How does a binder grip a surface where clustered aspartates, a few aromatic rings and exposed strand backbone lie side by side? Carboxylates need polar partners to replace their water, rings need nonpolar cover, and backbone hydrogen bonds demand precise alignment. A nanobody (VHH) faces all three at this site on a NIPSNAP domain-containing protein from Actinomycetes. Every structure and binding outcome here is computed, not measured.

Target sequence: MKEAPEILQLRTYTVRDGLLDEWVERWRSDVVPLRRKWGFEIGGAWVDRERNQFVWLISYKGPGTFEERNAQYWASPERKAAGLDPDDYLLHTEDRTVEQHY

Starting nanobody: EVQLVESGGGVVQPGGSLRLSCAASGFTFSEAKMYWYRQAAGIERELIASISAESSTFYVKSVKGRFTISRDNSENTMYLQMNSLRAEDTGLYYCAKPKGPGGPGGGPGYTLDLYWGQGTLVTVSS

The two are predicted to dock like this:
């Protein structure tokens, strides 16, 4: 009966100048459905226009670990077929494991 | 040792065309994503186009429809065909390739890090 805590990641992406709206469009159309298919939950997404950043929350409750499922997502034929390479849009990413307190 | 050597820059009038080449060595070219960047005086290098190992292409809006990126894996060479050139296209043009696998993972994050060529100068003047 030991649980594994749900892993919750706060992700902050610094987007190339001029590409923030296009990134949001592609993330919504190509990333969200596939992440959900792979068992991830998305807790929200925001833009910070002053810093040209995209911020979002992703979580996974199992089975298996967040890291294992994330690797399967990236290796999937569907993810490759989407034709969305984050390196065309992003300059920097930060993925922080966080704890919800409210 | 990764080496990227650009060529084909020059002086051209507005509306003209140029074709840039990037000769690559020191890695398996056919498996690498490749990039073209440009740098105008006094500003940071900006991505203008990319081409995946599978030849999928990406262009920023300012060049889409005017520039065409391509690759010849048998010659380890990437190209940029530039048509309908404008004064704002003036700058140093660099080819680049990622140092690592790139992309977000399950880790703490990353900053995209690239190998660069020396650049080739394109001047568009009336």
């Amino acid at each position: 009966m030991k649980e594994a805590p749900e892993i919750l990641q706060l992700r902050t992406y610094t987007v190339r100048d001029g590409l923030l709206d296009e990134w949001v469009e592609r993330w919504r159309s190509d990333v969200v459905p596939l992440r959900r298919k792979w068992g991830f939950e998305i807790g929200g997404a925001w833009v910070d226009r002053e810093r040209n950043q995209f911020v979002w929350l992703i979580s996974y409750k199992g089975p298996g670990t967040f890291e294992e499922r994330n690797a399967q997502y990236w290796a999937s034929p569907e993810r490759k077929a989407a034709g969305l390479d984050p390196d065309d849009y992003l300059l920097h990413t930060e993925d922080r494991t966080v704890e919800q307190h409210y | 040792e990764v080496q990227l050597v650009e060529s084909g820059g020059g002086v051209v009038q507005p509306g003209g065309s140029l074709r840039l080449s990037c000769a690559a060595s020191g890695f398996t070219f056919s498996e690498a994503k490749m990039y073209w960047y440009r740098q105008a005086a006094g500003i940071e290098r900006e991505l203008i186009a990319s081409i995946s190992a599978e030849s999928s292409t990406f262009y920023v809006k300012s060049v889409k429809g005017r520039f065409t990126i391509s690759r010849d894996n048998s010659e380890n060479t990437m190209y940029l065909q530039m048509n309908s050139l404008r004064a704002e296209d003036t700058g140093l043009y660099y080819c680049a390739k990622p140092k690592g696998p790139g992309g977000p993972g399950g880790g703490p994050g990353y900053t995209l890090d690239l190998y660069w060529g020396q650049g080739t100068l394109v001047t568009v003047s009336s």

Numbering runs sequentially along each chain, with no antibody scheme, and residues belong to the binder unless labelled as the target's.

The starting nanobody is the first lead. K33 in CDR1 forms salt bridges with target D85 and D88. In CDR2, S50 hydrogen-bonds to target D88, and F58 rests against target D88 and Y89. Framework Y37 and L47 meet target R16, while the glycine-rich CDR3 runs along the target strand from L91 to D95.

Once G105L/P108W/T111S is adopted in CDR3, the binder is predicted to bind far more loosely. In the current lead, P108 pairs its backbone with target D95, T111 hydrogen-bonds to target H92, and G105 only grazes the surface. The variant has no reliable pose, so crowding by the two larger side chains is just a possibility.

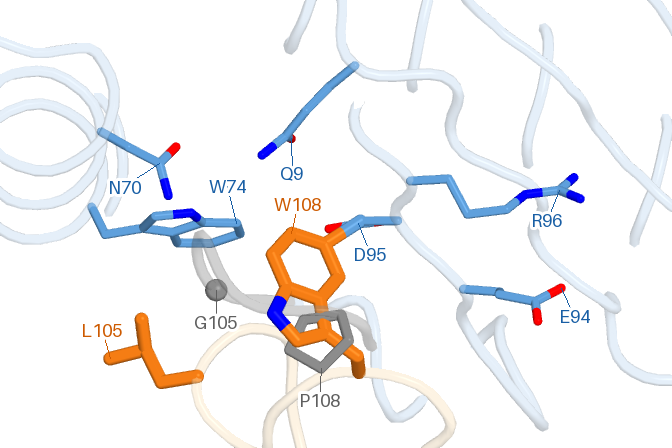
G105L and P108W near target N70, W74 and D95, with old side chains gray, new ones orange and target residues blue. Throughout, dashed lines are the polar contacts of just the one model drawn; only those that persist from model to model count as bonds in the text.

Y35R/G102A/G105P is expected to leave the nanobody less able to bind. In CDR1, R35 turns a glancing contact into salt bridges with target D85 and D88, but sits near the like charge of target R16. A102 and P105 contribute little contact. The pose shifts, and Y37, P108 and Y110 lose hydrogen bonds to target R16, D95 and D87, respectively, which may outweigh the new bridges.

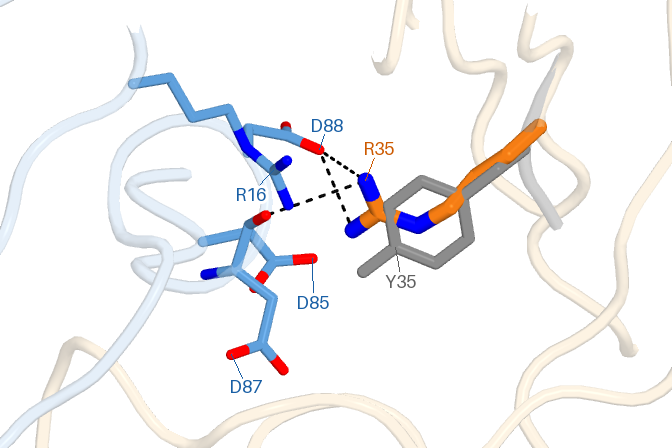
Y35R with target R16, D85, D87 and D88.

The binder with G102P/T111A falls far short of the current lead in predicted binding. Alanine lacks the threonine hydroxyl, a likely partner for target H92, and proline restricts a flexible position near target D87. Either could matter, but no dependable pose emerges.

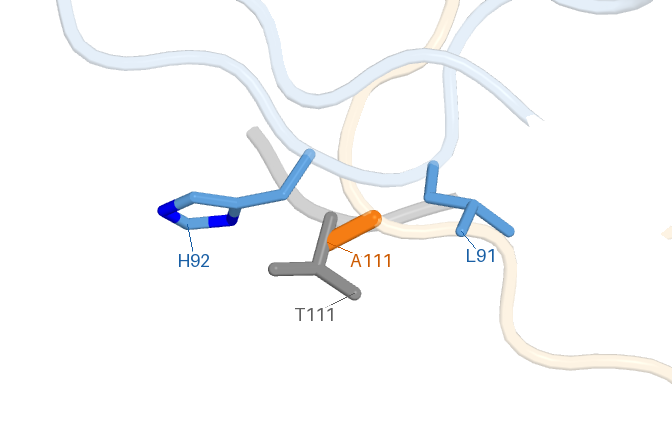
T111A beside target L91 and H92.

Predicted binding under G105K/Y110L/T111I is impaired. Y110 and T111 ordinarily hydrogen-bond to target D87 and H92, and both replacements have purely hydrocarbon side chains. The variant's placement is uncertain, but such groups seem ill suited to these polar partners.

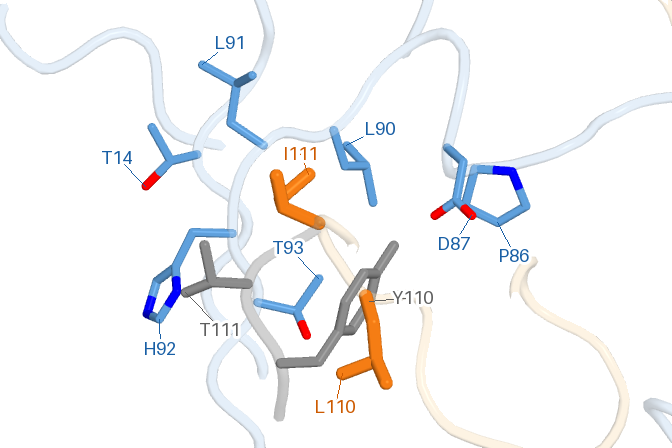
Y110L and T111I laid onto the current lead's pose, near target D87, H92 and T93.

Variant T111I/L112I gives a predicted affinity loss. The hydroxyl near target H92 is again removed, and branching close to the main chain might disturb the backbone bond between L112 and target L91. Without a trustworthy pose, both ideas remain inferences.

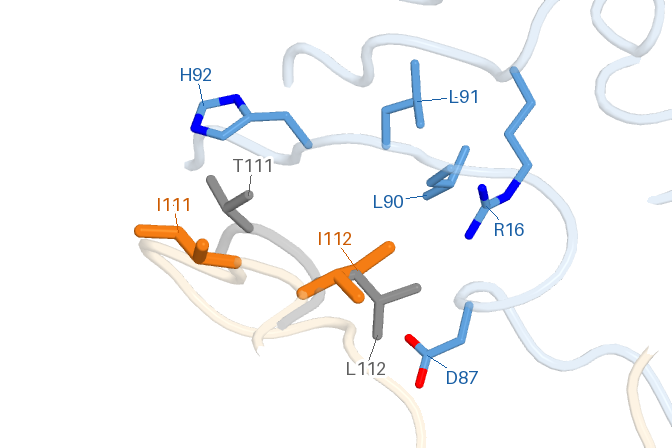
T111I and L112I near target D87, L91 and H92.

With P104I/L112P in place, modelled binding is much looser. P104 normally lies against target W74 and P86, while L112 pairs with the target strand. Proline has no amide hydrogen and generally suits strand pairing poorly, a plausible liability, although the complex cannot be modelled with confidence.

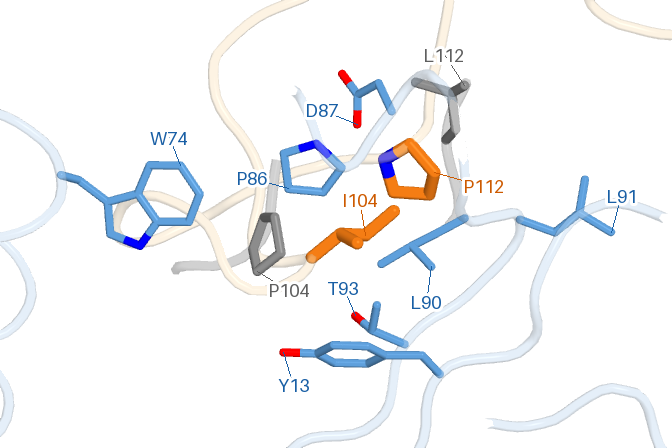
P104I and L112P with target W74, P86 and L91.

K33Y/G106K is expected to leave the binder far less able to bind. Neutral tyrosine cannot reproduce the salt bridges from K33 to target D85 and D88. The lysine added in CDR3, where glycine merely brushed target N70, apparently offers no rescue, and no clear pose results.

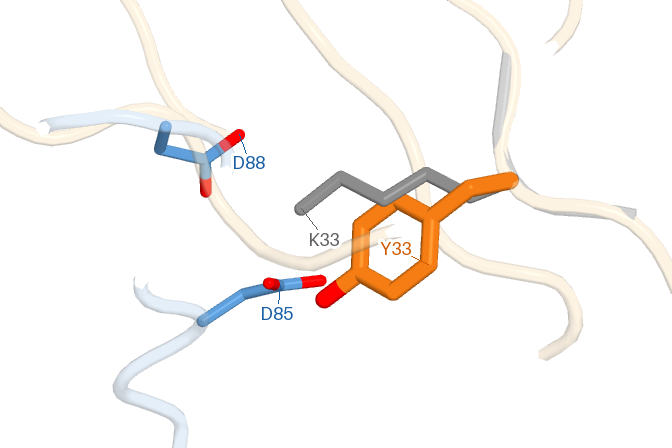
K33Y overlaid on the current lead's pose, beside target D85 and D88.

The binder with P104Y/L112R is predicted to underperform the current lead by a wide margin. A large ring replaces the compact proline against target W74 and P86, and a charge arrives near target L91. The new contacts are unresolved, but a second loss at this pair of positions suggests that at least one is sensitive.

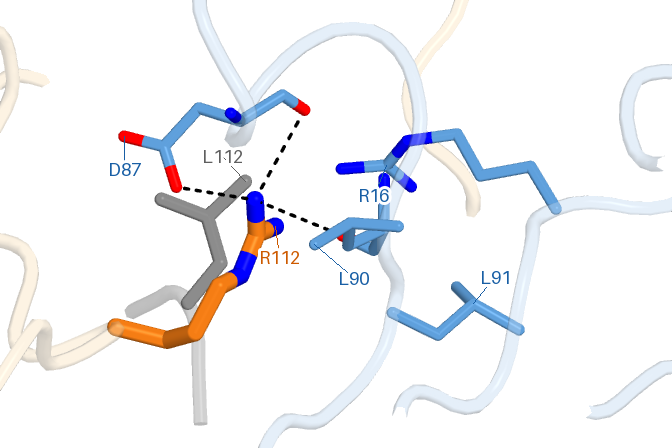
L112R near target R16, D87 and L91.

Computed binding under F58Y/G105L is severely impaired. Tyrosine adds a hydroxyl to the ring lying against target D88 and Y89, and leucine adds bulk near target N70 and D95. G105L has now appeared in two large losses, though never alone or with a credible pose.

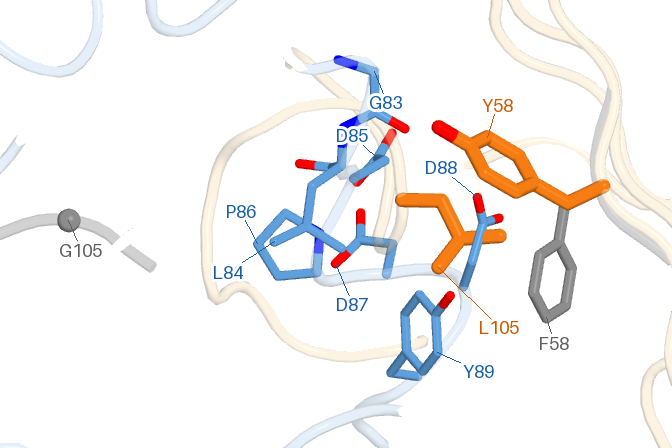
F58Y and G105L laid onto the current lead's pose, with target D85, D88 and Y89.

Variant F58K/P104Y brings a large predicted affinity loss. Both substitutions replace rings that pack against the target, F58 at target D88 and Y89, and P104 at target W74 and P86. A poorer shape match is a reasonable guess, since the variant cannot be placed reliably.

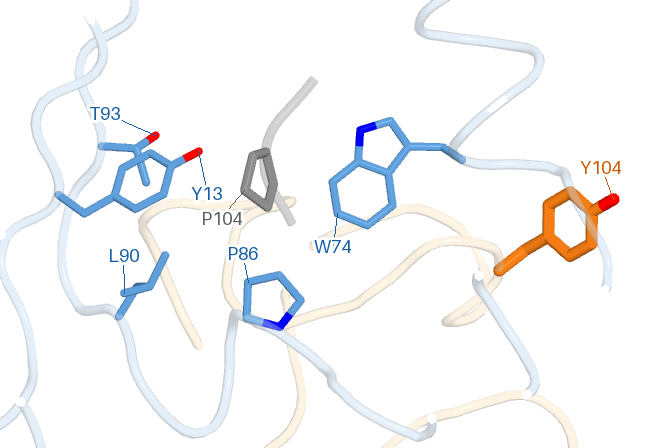
P104Y overlaid on the current lead's pose, near target Y13, W74 and P86.

Once G106S/G107K/G109N is adopted, the binder is predicted to bind far more tightly, and this becomes the current lead. All three CDR3 glycines had only skimmed the target. N109 now hydrogen-bonds to and packs against target H92, while S106 and K107 make no lasting contact. P104 trades target W74 for target T93, and Y110 moves its packing from target T93 to target D87, giving up one hydrogen bond to the former. N109 offers the most visible explanation, but having fewer glycines may also lower the cost of ordering the loop.

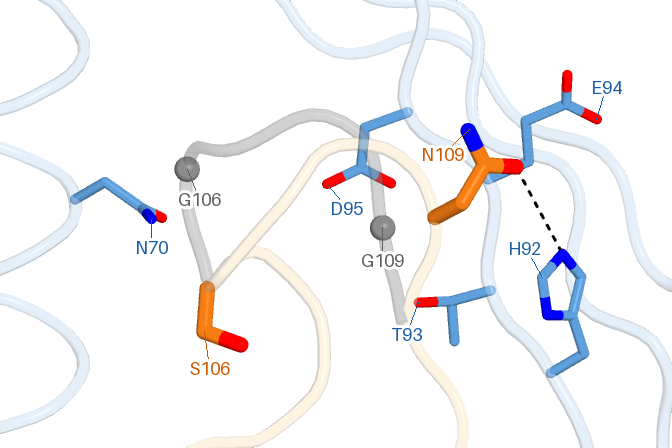
G109N and G106S with target N70, H92 and D95.

S50Y/G102Y/N109L is expected to leave the nanobody much less able to bind. Leucine cannot supply asparagine's side-chain hydrogen bonding at target H92, and tyrosine may be too large where S50 meets target D88. G102 had no stable contact, and no convincing pose shows what its replacement does.

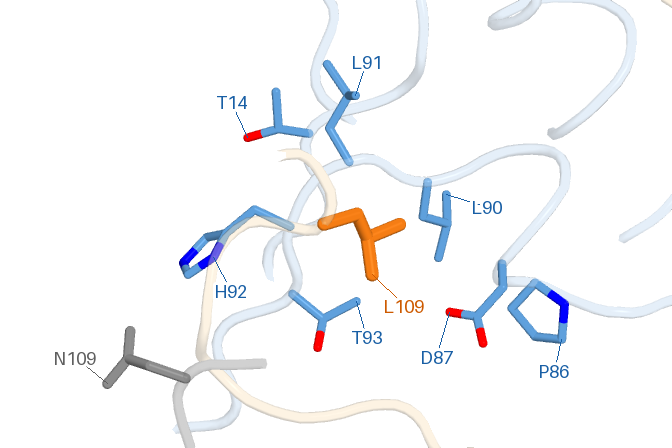
N109L laid onto the current lead's pose, near target L91, H92 and T93.

The binder with S56R/S106G trails far behind the current lead in predicted binding. Neither old serine holds a steady contact. R56 in CDR2 reaches target G83, but the pose shifts: P108 swaps its backbone bond with target D95 for packing against target W74, and N109 loses target H92. The new packing seems a poor exchange for those strand contacts.

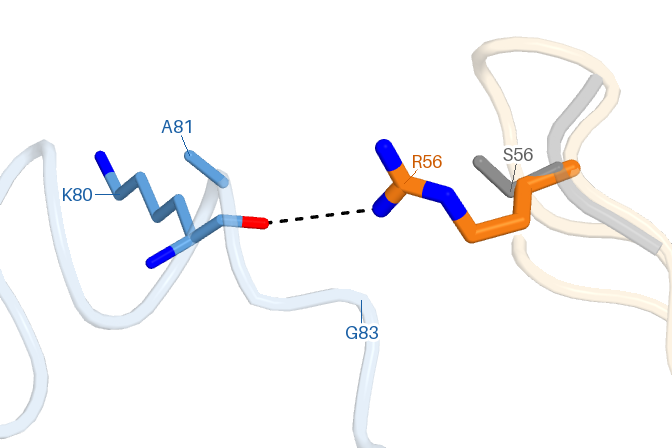
S56R near target K80, A81 and G83.

Modelled binding under S50T/G103P is greatly impaired. T50 keeps the hydrogen bond to target D88, and P103 gives up only a faint contact with target D87. The larger changes lie elsewhere, as L47, P104 and P108 lose contacts with target D88, T93 and D95, respectively. Preserving a local bond does not ensure that its neighbours survive.

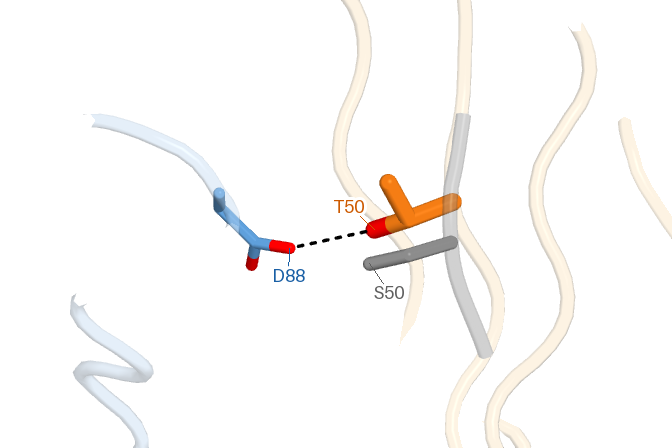
S50T beside target D88.

Variant G102K/T111W produces a large loss in predicted affinity. K102 creates salt bridges with target D85 and D87 from a previously idle position. However, W111 forfeits the hydrogen bond to target H92 and scarcely reaches target L91, and P108 loses its backbone bond with target D95. Again, added charge pairs appear unable to repay lost strand contacts.

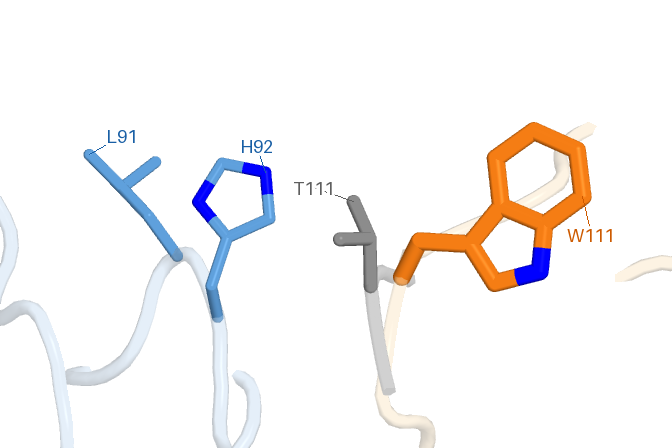
T111W beside target L91 and H92.

With G103F/K107G adopted, the binder is predicted to bind more tightly and becomes the current lead, retaining S106 and N109. Where glycine hardly made contact, F103 packs against target W74, P86 and T93, taking over the latter two from P104, and its backbone bonds to target D87. The restored G107 makes backbone hydrogen bonds to target D95 that lysine did not, and the G105 backbone gains one to target N70. Aromatic packing and a closer backbone fit may both contribute.

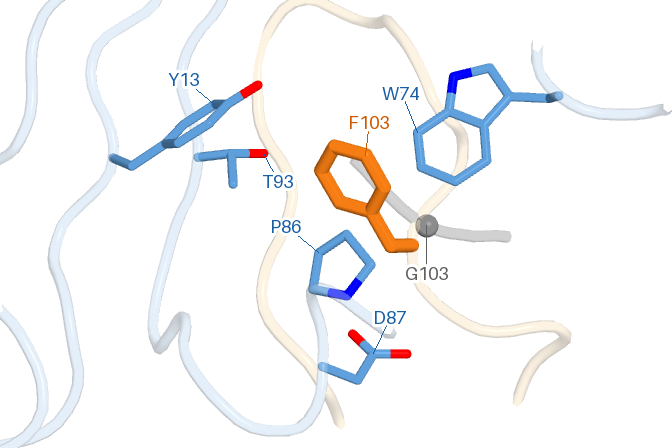
G103F with target W74, P86, D87 and T93.

S50N/S106T/T111H is expected to leave the binder far less able to bind. N50 still bonds to target D88, but T106 loses the hydrogen bond that S106 makes to target Q9 in the current lead. H111 and N109 both fail to hydrogen-bond to target H92. Polarity alone seems insufficient here, probably because side-chain size and geometry also matter.

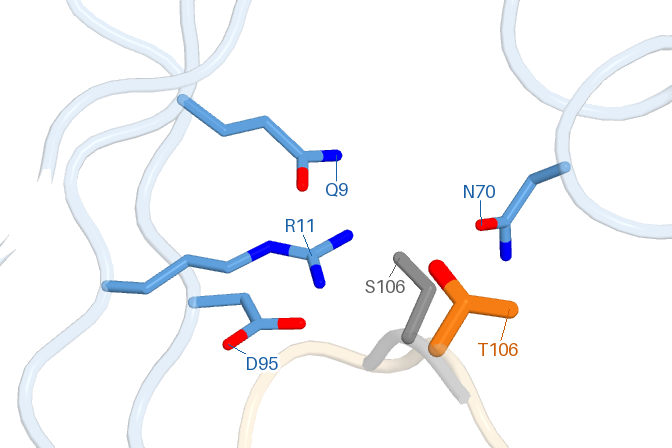
S106T near target Q9, R11, N70 and D95.

The binder with G107L/Y110I is predicted to perform far below the current lead. L107 loses glycine's backbone bonds to target D95. I110 keeps its backbone bonds to the strand but lacks tyrosine's hydrogen bond and packing with target D87. N109 also releases target H92, and F103 leaves target W74 for other neighbours, suggesting that the disturbance spreads through the loop.

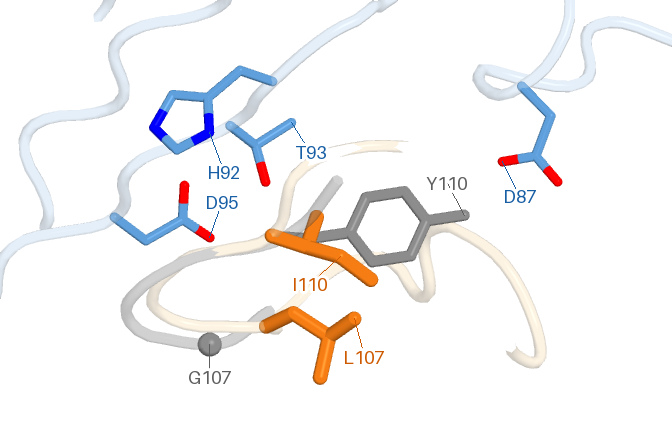
Y110I and G107L with target D87, H92, T93 and D95.

The best design overall is G103F/G106S/G109N, with predicted binding far better than that of the start. Its sequence is: EVQLVESGGGVVQPGGSLRLSCAASGFTFSEAKMYWYRQAAGIERELIASISAESSTFYVKSVKGRFTISRDNSENTMYLQMNSLRAEDTGLYYCAKPKGPGFPGSGPNYTLDLYWGQGTLVTVSS

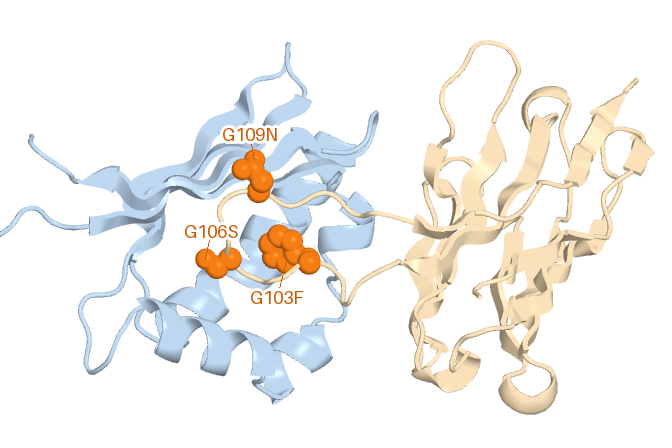
The whole final complex, with the target pale blue, the binder pale orange and the side chains of G103F, G106S and G109N as orange spheres.

For this target, the predictions favor a CDR3 that lays its backbone along the target strand, with G107 and P108 at target D95 and Y110 at target T93. Compact polar side chains complete the fit: N109 and T111 at target H92, and S106 at target Q9. An aromatic ring at 103 covers target W74 and P86, while tyrosine at 110 both packs and hydrogen-bonds at target D87, with nonpolar L112 alongside. Outside CDR3, the favored design keeps a positive K33 at target D85 and D88, a small polar S50, an aromatic F58, and Y37 and L47 at target R16.

The predictions disfavor replacing T111, adding bulk at 105, introducing new prolines into CDR3, and gaining salt bridges at the expense of strand hydrogen bonds. Because every variant combines substitutions, these preferences are inferred from recurring patterns and modelled contacts, and none is established for a single residue alone.